How do you grip a surface where greasy side chains lie among amides and exposed backbone? A binder must cover the former while leaving the latter with hydrogen-bond partners. That is the problem posed by this site on the Holliday junction resolvase RecU from Halobacteroidaceae, approached here with a 93-residue minibinder. Every structure and binding effect described is a computational prediction, not a measurement.

Target sequence: MGYNINYANRGQNLENMIETSNQQYSFQQRALIQKIPTPVKVLNINSRTGKITNGFYKKKSTVDYIGVYNGVSIAFDAKETSIKTRFDLSNVKQHQHKYLKQWNDNGGIGFLIIYFNKLDELYYLPFQLLDDYWQGMLQGGRKSIPYQEIAQKEFLIGSKGLVLVDYLSIVDKIIADKDNYNS

Starting binder: MSSDRRQQGRELMKALERGSAAGAVVVVLAGTEEPEPRYMRRMKEIMKGPDADPEQKRRLRRALRKLARLLAEERSEEEIAEAREEILSILEE

A model of the two together, with the target as the first chain:
Amino acid sequence: MGYNINYANRGQNLENMIETSNQQYSFQQRALIQKIPTPVKVLNINSRTGKITNGFYKKKSTVDYIGVYNGVSIAFDAKETSIKTRFDLSNVKQHQHKYLKQWNDNGGIGFLIIYFNKLDELYYLPFQLLDDYWQGMLQGGRKSIPYQEIAQKEFLIGSKGLVLVDYLSIVDKIIADKDNYNS
Amino acid sequence: MSSDRRQQGRELMKALERGSAAGAVVVVLAGTEEPEPRYMRRMKEIMKGPDADPEQKRRLRRALRKLARLLAEERSEEEIAEAREEILSILEE
């Protein structure tokens, strides 16, 4: 029996929930997903504790999560918004879009996980949908993806067993579709 | 850490069976800070490109399968590193 979890009531941020889910995937020997840390330039360290007290993030060339599942590479970022009606493209940095495009062009599966925190809903956003709106924006079109385009039944991420954010169930369907078209 | 080696070997073999250059590169470069797009492109060119050298493709496939075996057998870190270097050398030709 799976858990019926309200993400907002768990007291964890989105990043922690994804990392806990990735730990379960690894423990179950189901997938190897690693988080790529953002490089930090350290300006100040508390000499007594060793803690960083001032610094800034260096430019990152990748997305946050990269891995392999059933022989297929995946890459994704997690995004959160308090807006109920759209996902603003300004939430996606240019290097993130570029990396996901290169990943997708080389046979991987690129996507976003989007948390609408006022609705307590998690969605898988395929790279192609992101890219369609991104290209439209570059040509003077709208700078956001409407909620209705994201909130489709097949994109809804739920929990399964001990996996809080079960995005691999959606990836399974994409792999199955690719096998049917590319076999 | 050593249990990850067997799973890496299985994932590499699955990537090869699917013809997934990106999947293979992720396993080859496991433990580095990030896979570089040039390696993904180069592996795809050698394995599937219209101008691919058949001998280079054969060498790359052999090296990839060797790495998968070494990972699945949980061979020494030195042996696995040498196998990775062989693959990278082919990719940089």

Each trial makes substitutions in the current lead, which at first is the starting binder.

## Trial 1: Lys14

Q: Lys14, in the binder's first helix, rests against target Asn70. If you try lysine 14 to glutamate, what do you anticipate for binding?

A: A steep predicted decline. The variant finds no reliable placement on the target, perhaps because this spot favors a long, positive side chain.

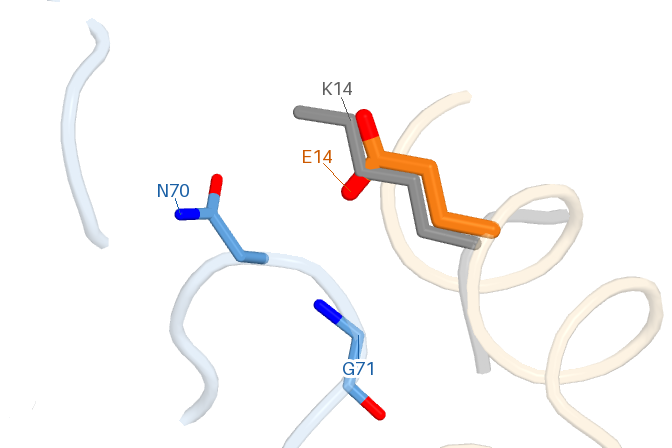
Lysine 14 to glutamate, overlaid on the earlier design's pose, with the old side chain gray, the new one orange, and target Asn70 and Gly71 blue. In every panel, a dashed line is a polar contact in that particular model; the description keeps to bonds found in a majority of the models.

## Trial 2: Lys14 and Ala22

Q: Binder Lys14 meets target Asn70, while Ala22, in the second helix, grazes target Ser73, Asn106 and Gly108. Would lysine 14 to tyrosine with alanine 22 to asparagine be preferred over the current lead?

A: No, the lead is predicted to bind far better. No trustworthy arrangement emerges, and neither substitution can be blamed alone.

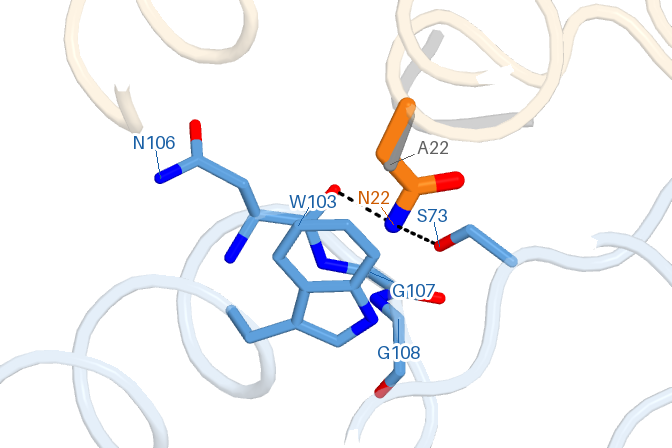
Alanine 22 to asparagine, near target Ser73, Trp103 and Asn106.

## Trial 3: Arg18 and Ala22

Q: Arg18, in the first helix, touches target Gly71 and Val72 and forms a salt bridge with Asp179. Does arginine 18 to asparagine, paired with alanine 22 to asparagine at the light contact just described, tighten binding?

A: No, predicted binding is much weaker. The docking becomes uncertain; losing the salt bridge and crowding position 22 are both plausible causes.

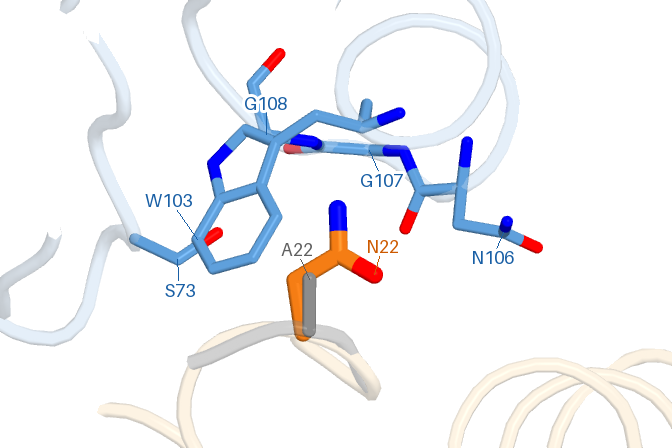
Alanine 22 to asparagine, overlaid on the earlier pose beside target Ser73, Trp103 and Asn106.

## Trial 4: Arg18 and Ala22 again

Q: Starting from those same contacts, is arginine 18 to glycine with alanine 22 to threonine a neutral change?

A: No, it is predicted to be detrimental. Thr22 hydrogen-bonds to target Ser73 and leans on Asn106, but Gly18 makes no lasting contact. Losing the arginine, or loosening the helix with glycine, may outweigh the gains.

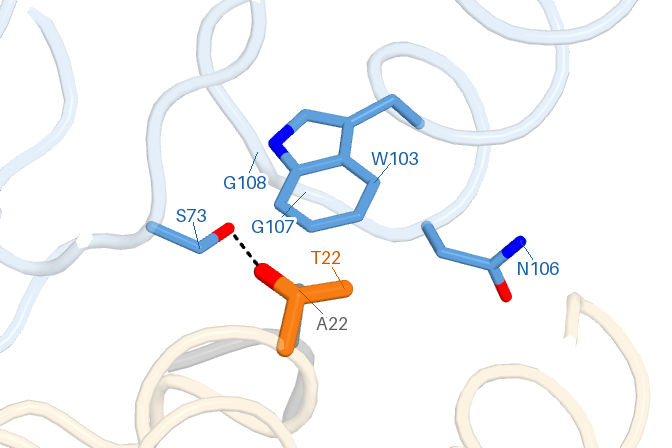
Alanine 22 to threonine, with target Ser73, Trp103 and Asn106.

## Trial 5: Gln7 and Lys44

Q: Gln7, in the first helix, lies against target Gln29 and Leu32. Lys44, in the third, hydrogen-bonds to the backbone of target Asp105. If you introduce glutamine 7 to leucine and lysine 44 to arginine, does binding go down?

A: No, predicted binding goes up, and this variant becomes the current lead. Both positions keep their partners, while Leu7 adds target Ala31 and Arg44 adds target Asn106. Binder Asp4 also engages target Ser26 and Leu32. Leucine plausibly suits this small nonpolar patch, though the two substitutions' contributions cannot be separated.

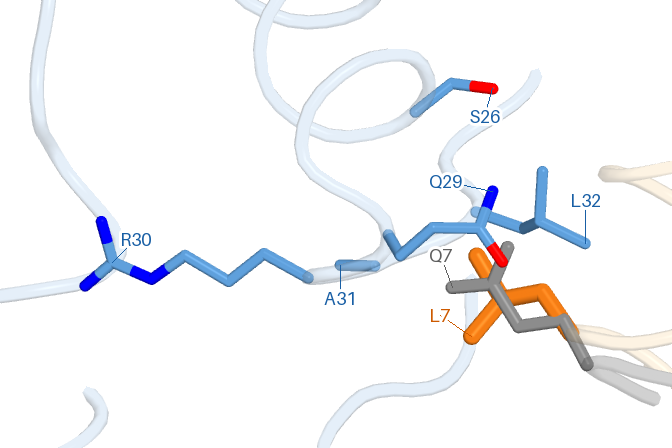
Glutamine 7 to leucine, with target Gln29, Ala31 and Leu32.

## Trial 6: Gln8 and Glu11

Q: In the first helix, Gln8 touches target Leu32, while Glu11 lies along target Val68 and Tyr69 and hydrogen-bonds to the backbone of Asn70 and Gly71. Is it true that glutamine 8 to methionine with glutamate 11 to alanine leaves binding unaffected?

A: No, computed binding drops sharply. Met8 still meets target Leu32, but Ala11 retains only target Val68. The missing hydrogen bonds probably account for some of the loss.

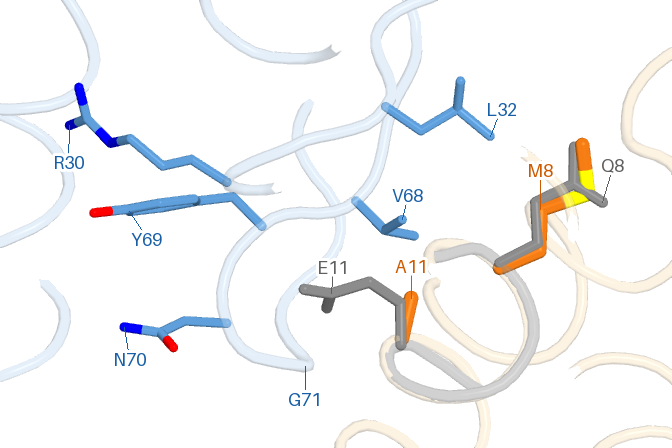
Glutamate 11 to alanine and glutamine 8 to methionine, with target Leu32 and Val68 through Gly71.

## Trial 7: Arg10 and Glu11

Q: Binder Arg10 hydrogen-bonds to target Gln29, and its neighbor Glu11 holds the target's Asn70–Gly71 loop. What do you expect from arginine 10 to valine with glutamate 11 to lysine?

A: A large predicted decline, with no dependable placement. Lysine cannot accept hydrogen bonds as glutamate does, a likely problem, although valine may contribute too.

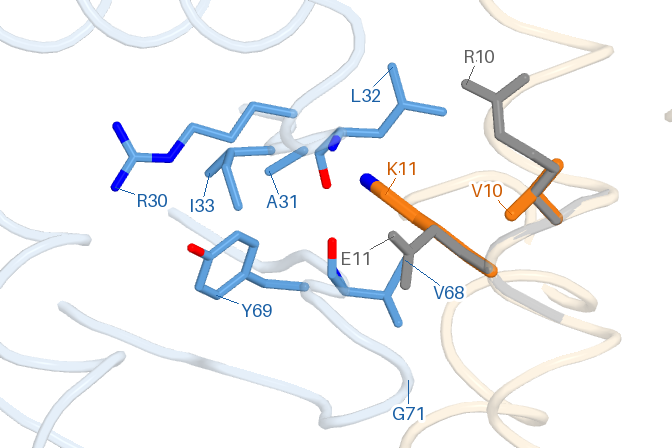
Glutamate 11 to lysine and arginine 10 to valine, overlaid on the earlier pose near target Leu32, Val68, Tyr69 and Gly71.

## Trial 8: Leu7 and Ala15

Q: Leu7 covers target Gln29, Ala31 and Leu32; Ala15, along the same binder helix, touches target Gly71. Would leucine 7 to valine with alanine 15 to methionine be preferred over the current lead?

A: No, the lead is expected to bind better. Val7 falls short of target Ala31. Met15 adds target Val68 and Val72, but binder Arg18 loses its contact with Val72. Shorter reach or competition for space could explain the result.

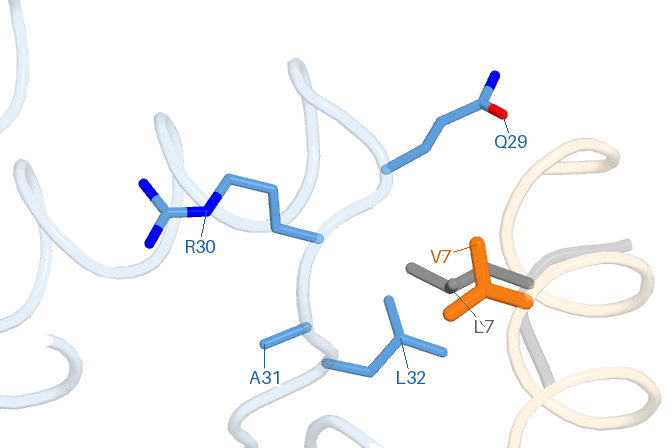
Leucine 7 to valine, beside target Gln29, Ala31 and Leu32.

## Trial 9: Glu11

Q: Binder Glu11 bonds to the target backbone at Asn70 and Gly71. Does glutamate 11 to alanine, by itself, give tighter binding?

A: No, modelled binding is weaker. Ala11 touches only target Val68, which points to the value of the lost contacts. The decline is smaller than in trial 6, suggesting that Met8 carries an additional cost there.

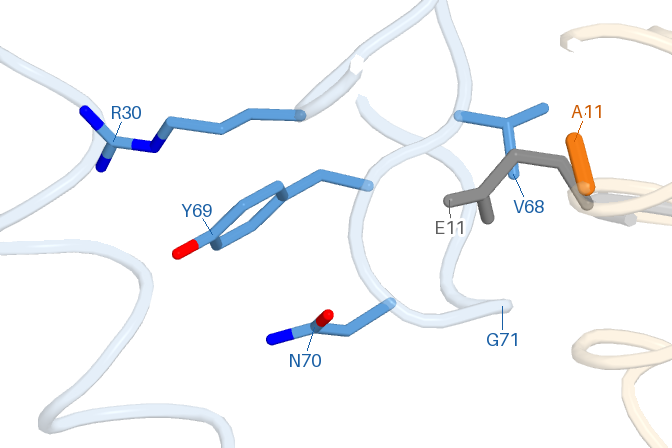
Glutamate 11 to alanine, with target Val68 through Gly71.

## Trial 10: Met40

Q: Met40, in the third helix, presses against target Trp103 and Asn106. Is methionine 40 to alanine neutral for binding?

A: No, it is predicted to be highly beneficial, and it joins Leu7 and Arg44 in the current lead. Ala40 keeps both partners. Binder Ala22 and Pro37 now reach target Trp103, and Val27 reaches target Val68, though Arg18 leaves target Gly71. Removing bulk probably lets the binder settle closer around the tryptophan.

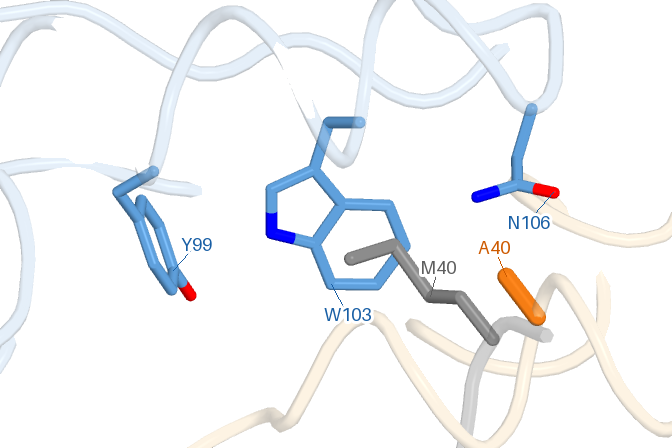
Methionine 40 to alanine, with target Tyr99, Trp103 and Asn106.

## Trial 11: Val28

Q: Val28, in the second helix, has no persistent target contact. If you introduce valine 28 to isoleucine, does binding fall?

A: No, predicted binding holds about steady, so the lead stays. Ile28 also remains out of contact, and gains and losses elsewhere seem to balance.

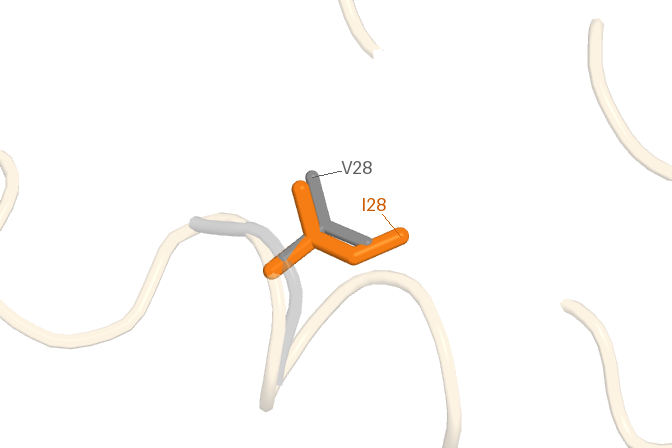
Valine 28 to isoleucine, with no target residue near enough to draw.

## Trial 12: Ala22 and Glu36

Q: Binder Ala22 now sits against target Trp103, which Glu36, in a binder loop, only brushes. Is it true that alanine 22 to glutamate with glutamate 36 to arginine leaves binding unaffected?

A: No, binding is predicted to drop. Glu22 touches target Trp103 and Asn106, while Arg36 skims target Gln34, Ile36, Ile66 and Tyr99. Hydrogen bonds from binder Ser20 to target Gly71 and binder Pro35 to target Tyr99 disappear, suggesting that one or both substitutions disturb the fit.

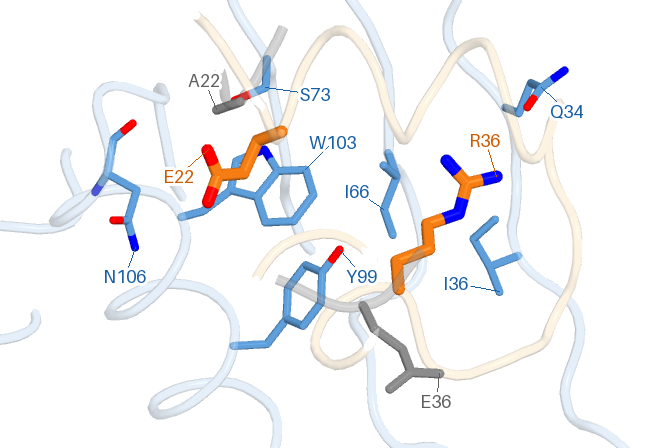
Alanine 22 to glutamate and glutamate 36 to arginine, with target Ile66, Tyr99, Trp103 and Asn106.

## Trial 13: Thr32

Q: Thr32 lies in a binder loop without a regular target partner. What do you anticipate from threonine 32 to leucine?

A: A predicted decline. Leu32 finds no partner either, and binder Val26 replaces Val27 against target Val68. These contacts do not clearly explain the loss.

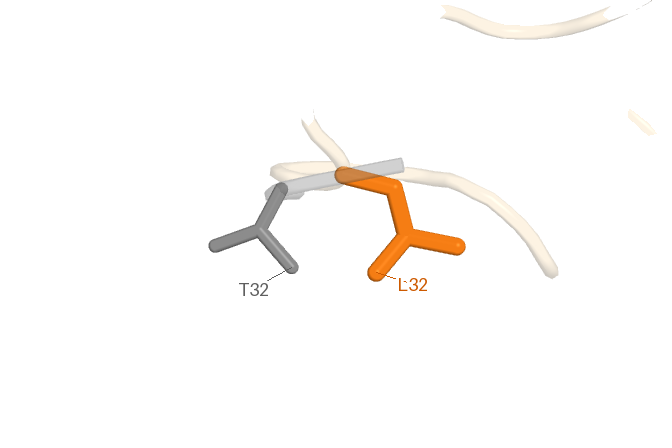
Threonine 32 to leucine, with no target residue close enough to show.

## Trial 14: Glu11 again

Q: Binder Glu11 spans target Val68 through Gly71. Would glutamate 11 to proline be preferred over the current lead?

A: No, the lead is computed to bind far better. The variant has no convincing docked position. Proline cannot make glutamate's side-chain hydrogen bonds and probably distorts the helix too.

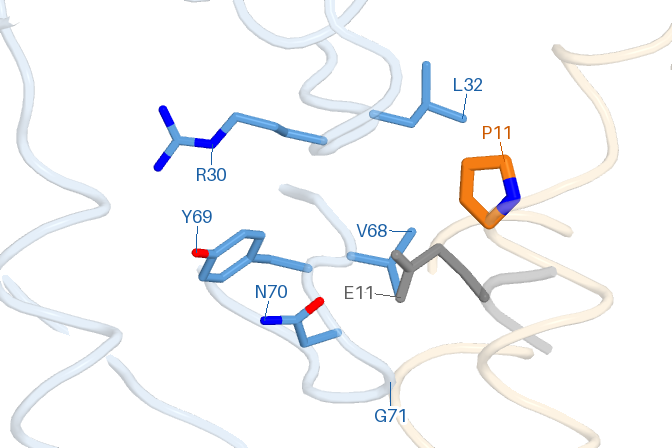
Glutamate 11 to proline, with target Leu32 and Val68 through Gly71.

## Trial 15: Pro37

Q: Pro37, at the start of the third helix, nestles against target Tyr99, Gln102 and Trp103. Does proline 37 to lysine tighten binding?

A: No, predicted binding is much weaker. Lys37 sits near the like charge of target Lys98, and binder Ala22, Val27 and Pro35 lose contacts. Repulsion and the loss of proline's fit against aromatic rings probably both matter.

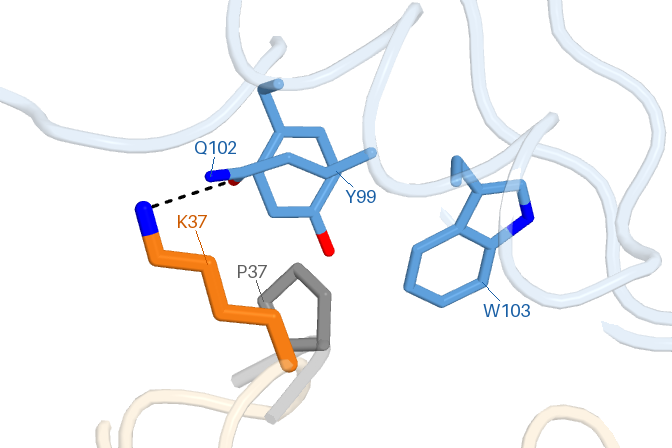
Proline 37 to lysine, with target Tyr99, Gln102 and Trp103.

## What this target wants

The best design is the lead from trial 10, combining glutamine 7 to leucine, methionine 40 to alanine and lysine 44 to arginine. It is predicted to bind far better than the start, with a confidently modelled interface.

Final binder: MSSDRRLQGRELMKALERGSAAGAVVVVLAGTEEPEPRYARRMREIMKGPDADPEQKRRLRRALRKLARLLAEERSEEEIAEAREEILSILEE

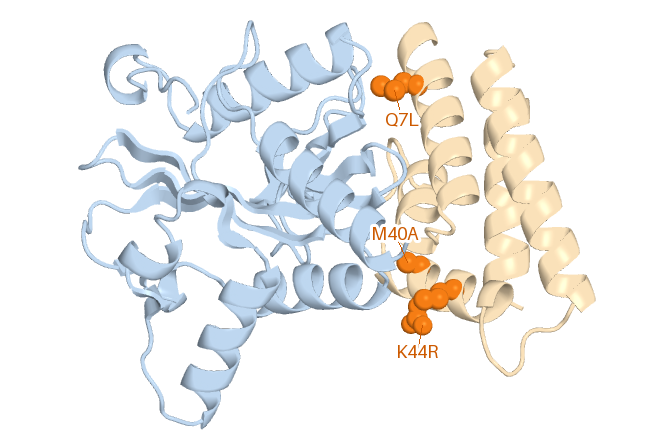
The final complex, with the target pale blue, the binder pale orange, and side chains that differ from the start as orange spheres.

At the target's Asn70–Gly71 loop, the predictions favor polar partners: binder Glu11 for backbone hydrogen bonds, Lys14 alongside, and probably Arg18, which bridges to target Asp179 but is only changed in pairs. Around target Trp103 they favor compact, nonpolar binder residues: Ala40, Pro37 and, less certainly, Ala22. Binder Leu7 and Arg44 are favored together, the first against target Ala31 and Leu32, the second hydrogen-bonding to target Asn106.

The predictions argue against stripping the first helix of its polar contacts, restoring methionine's bulk at binder position 40, or putting a positive charge at position 37, near target Lys98. Even binder Thr32, with no steady contact, is better kept than replaced with leucine.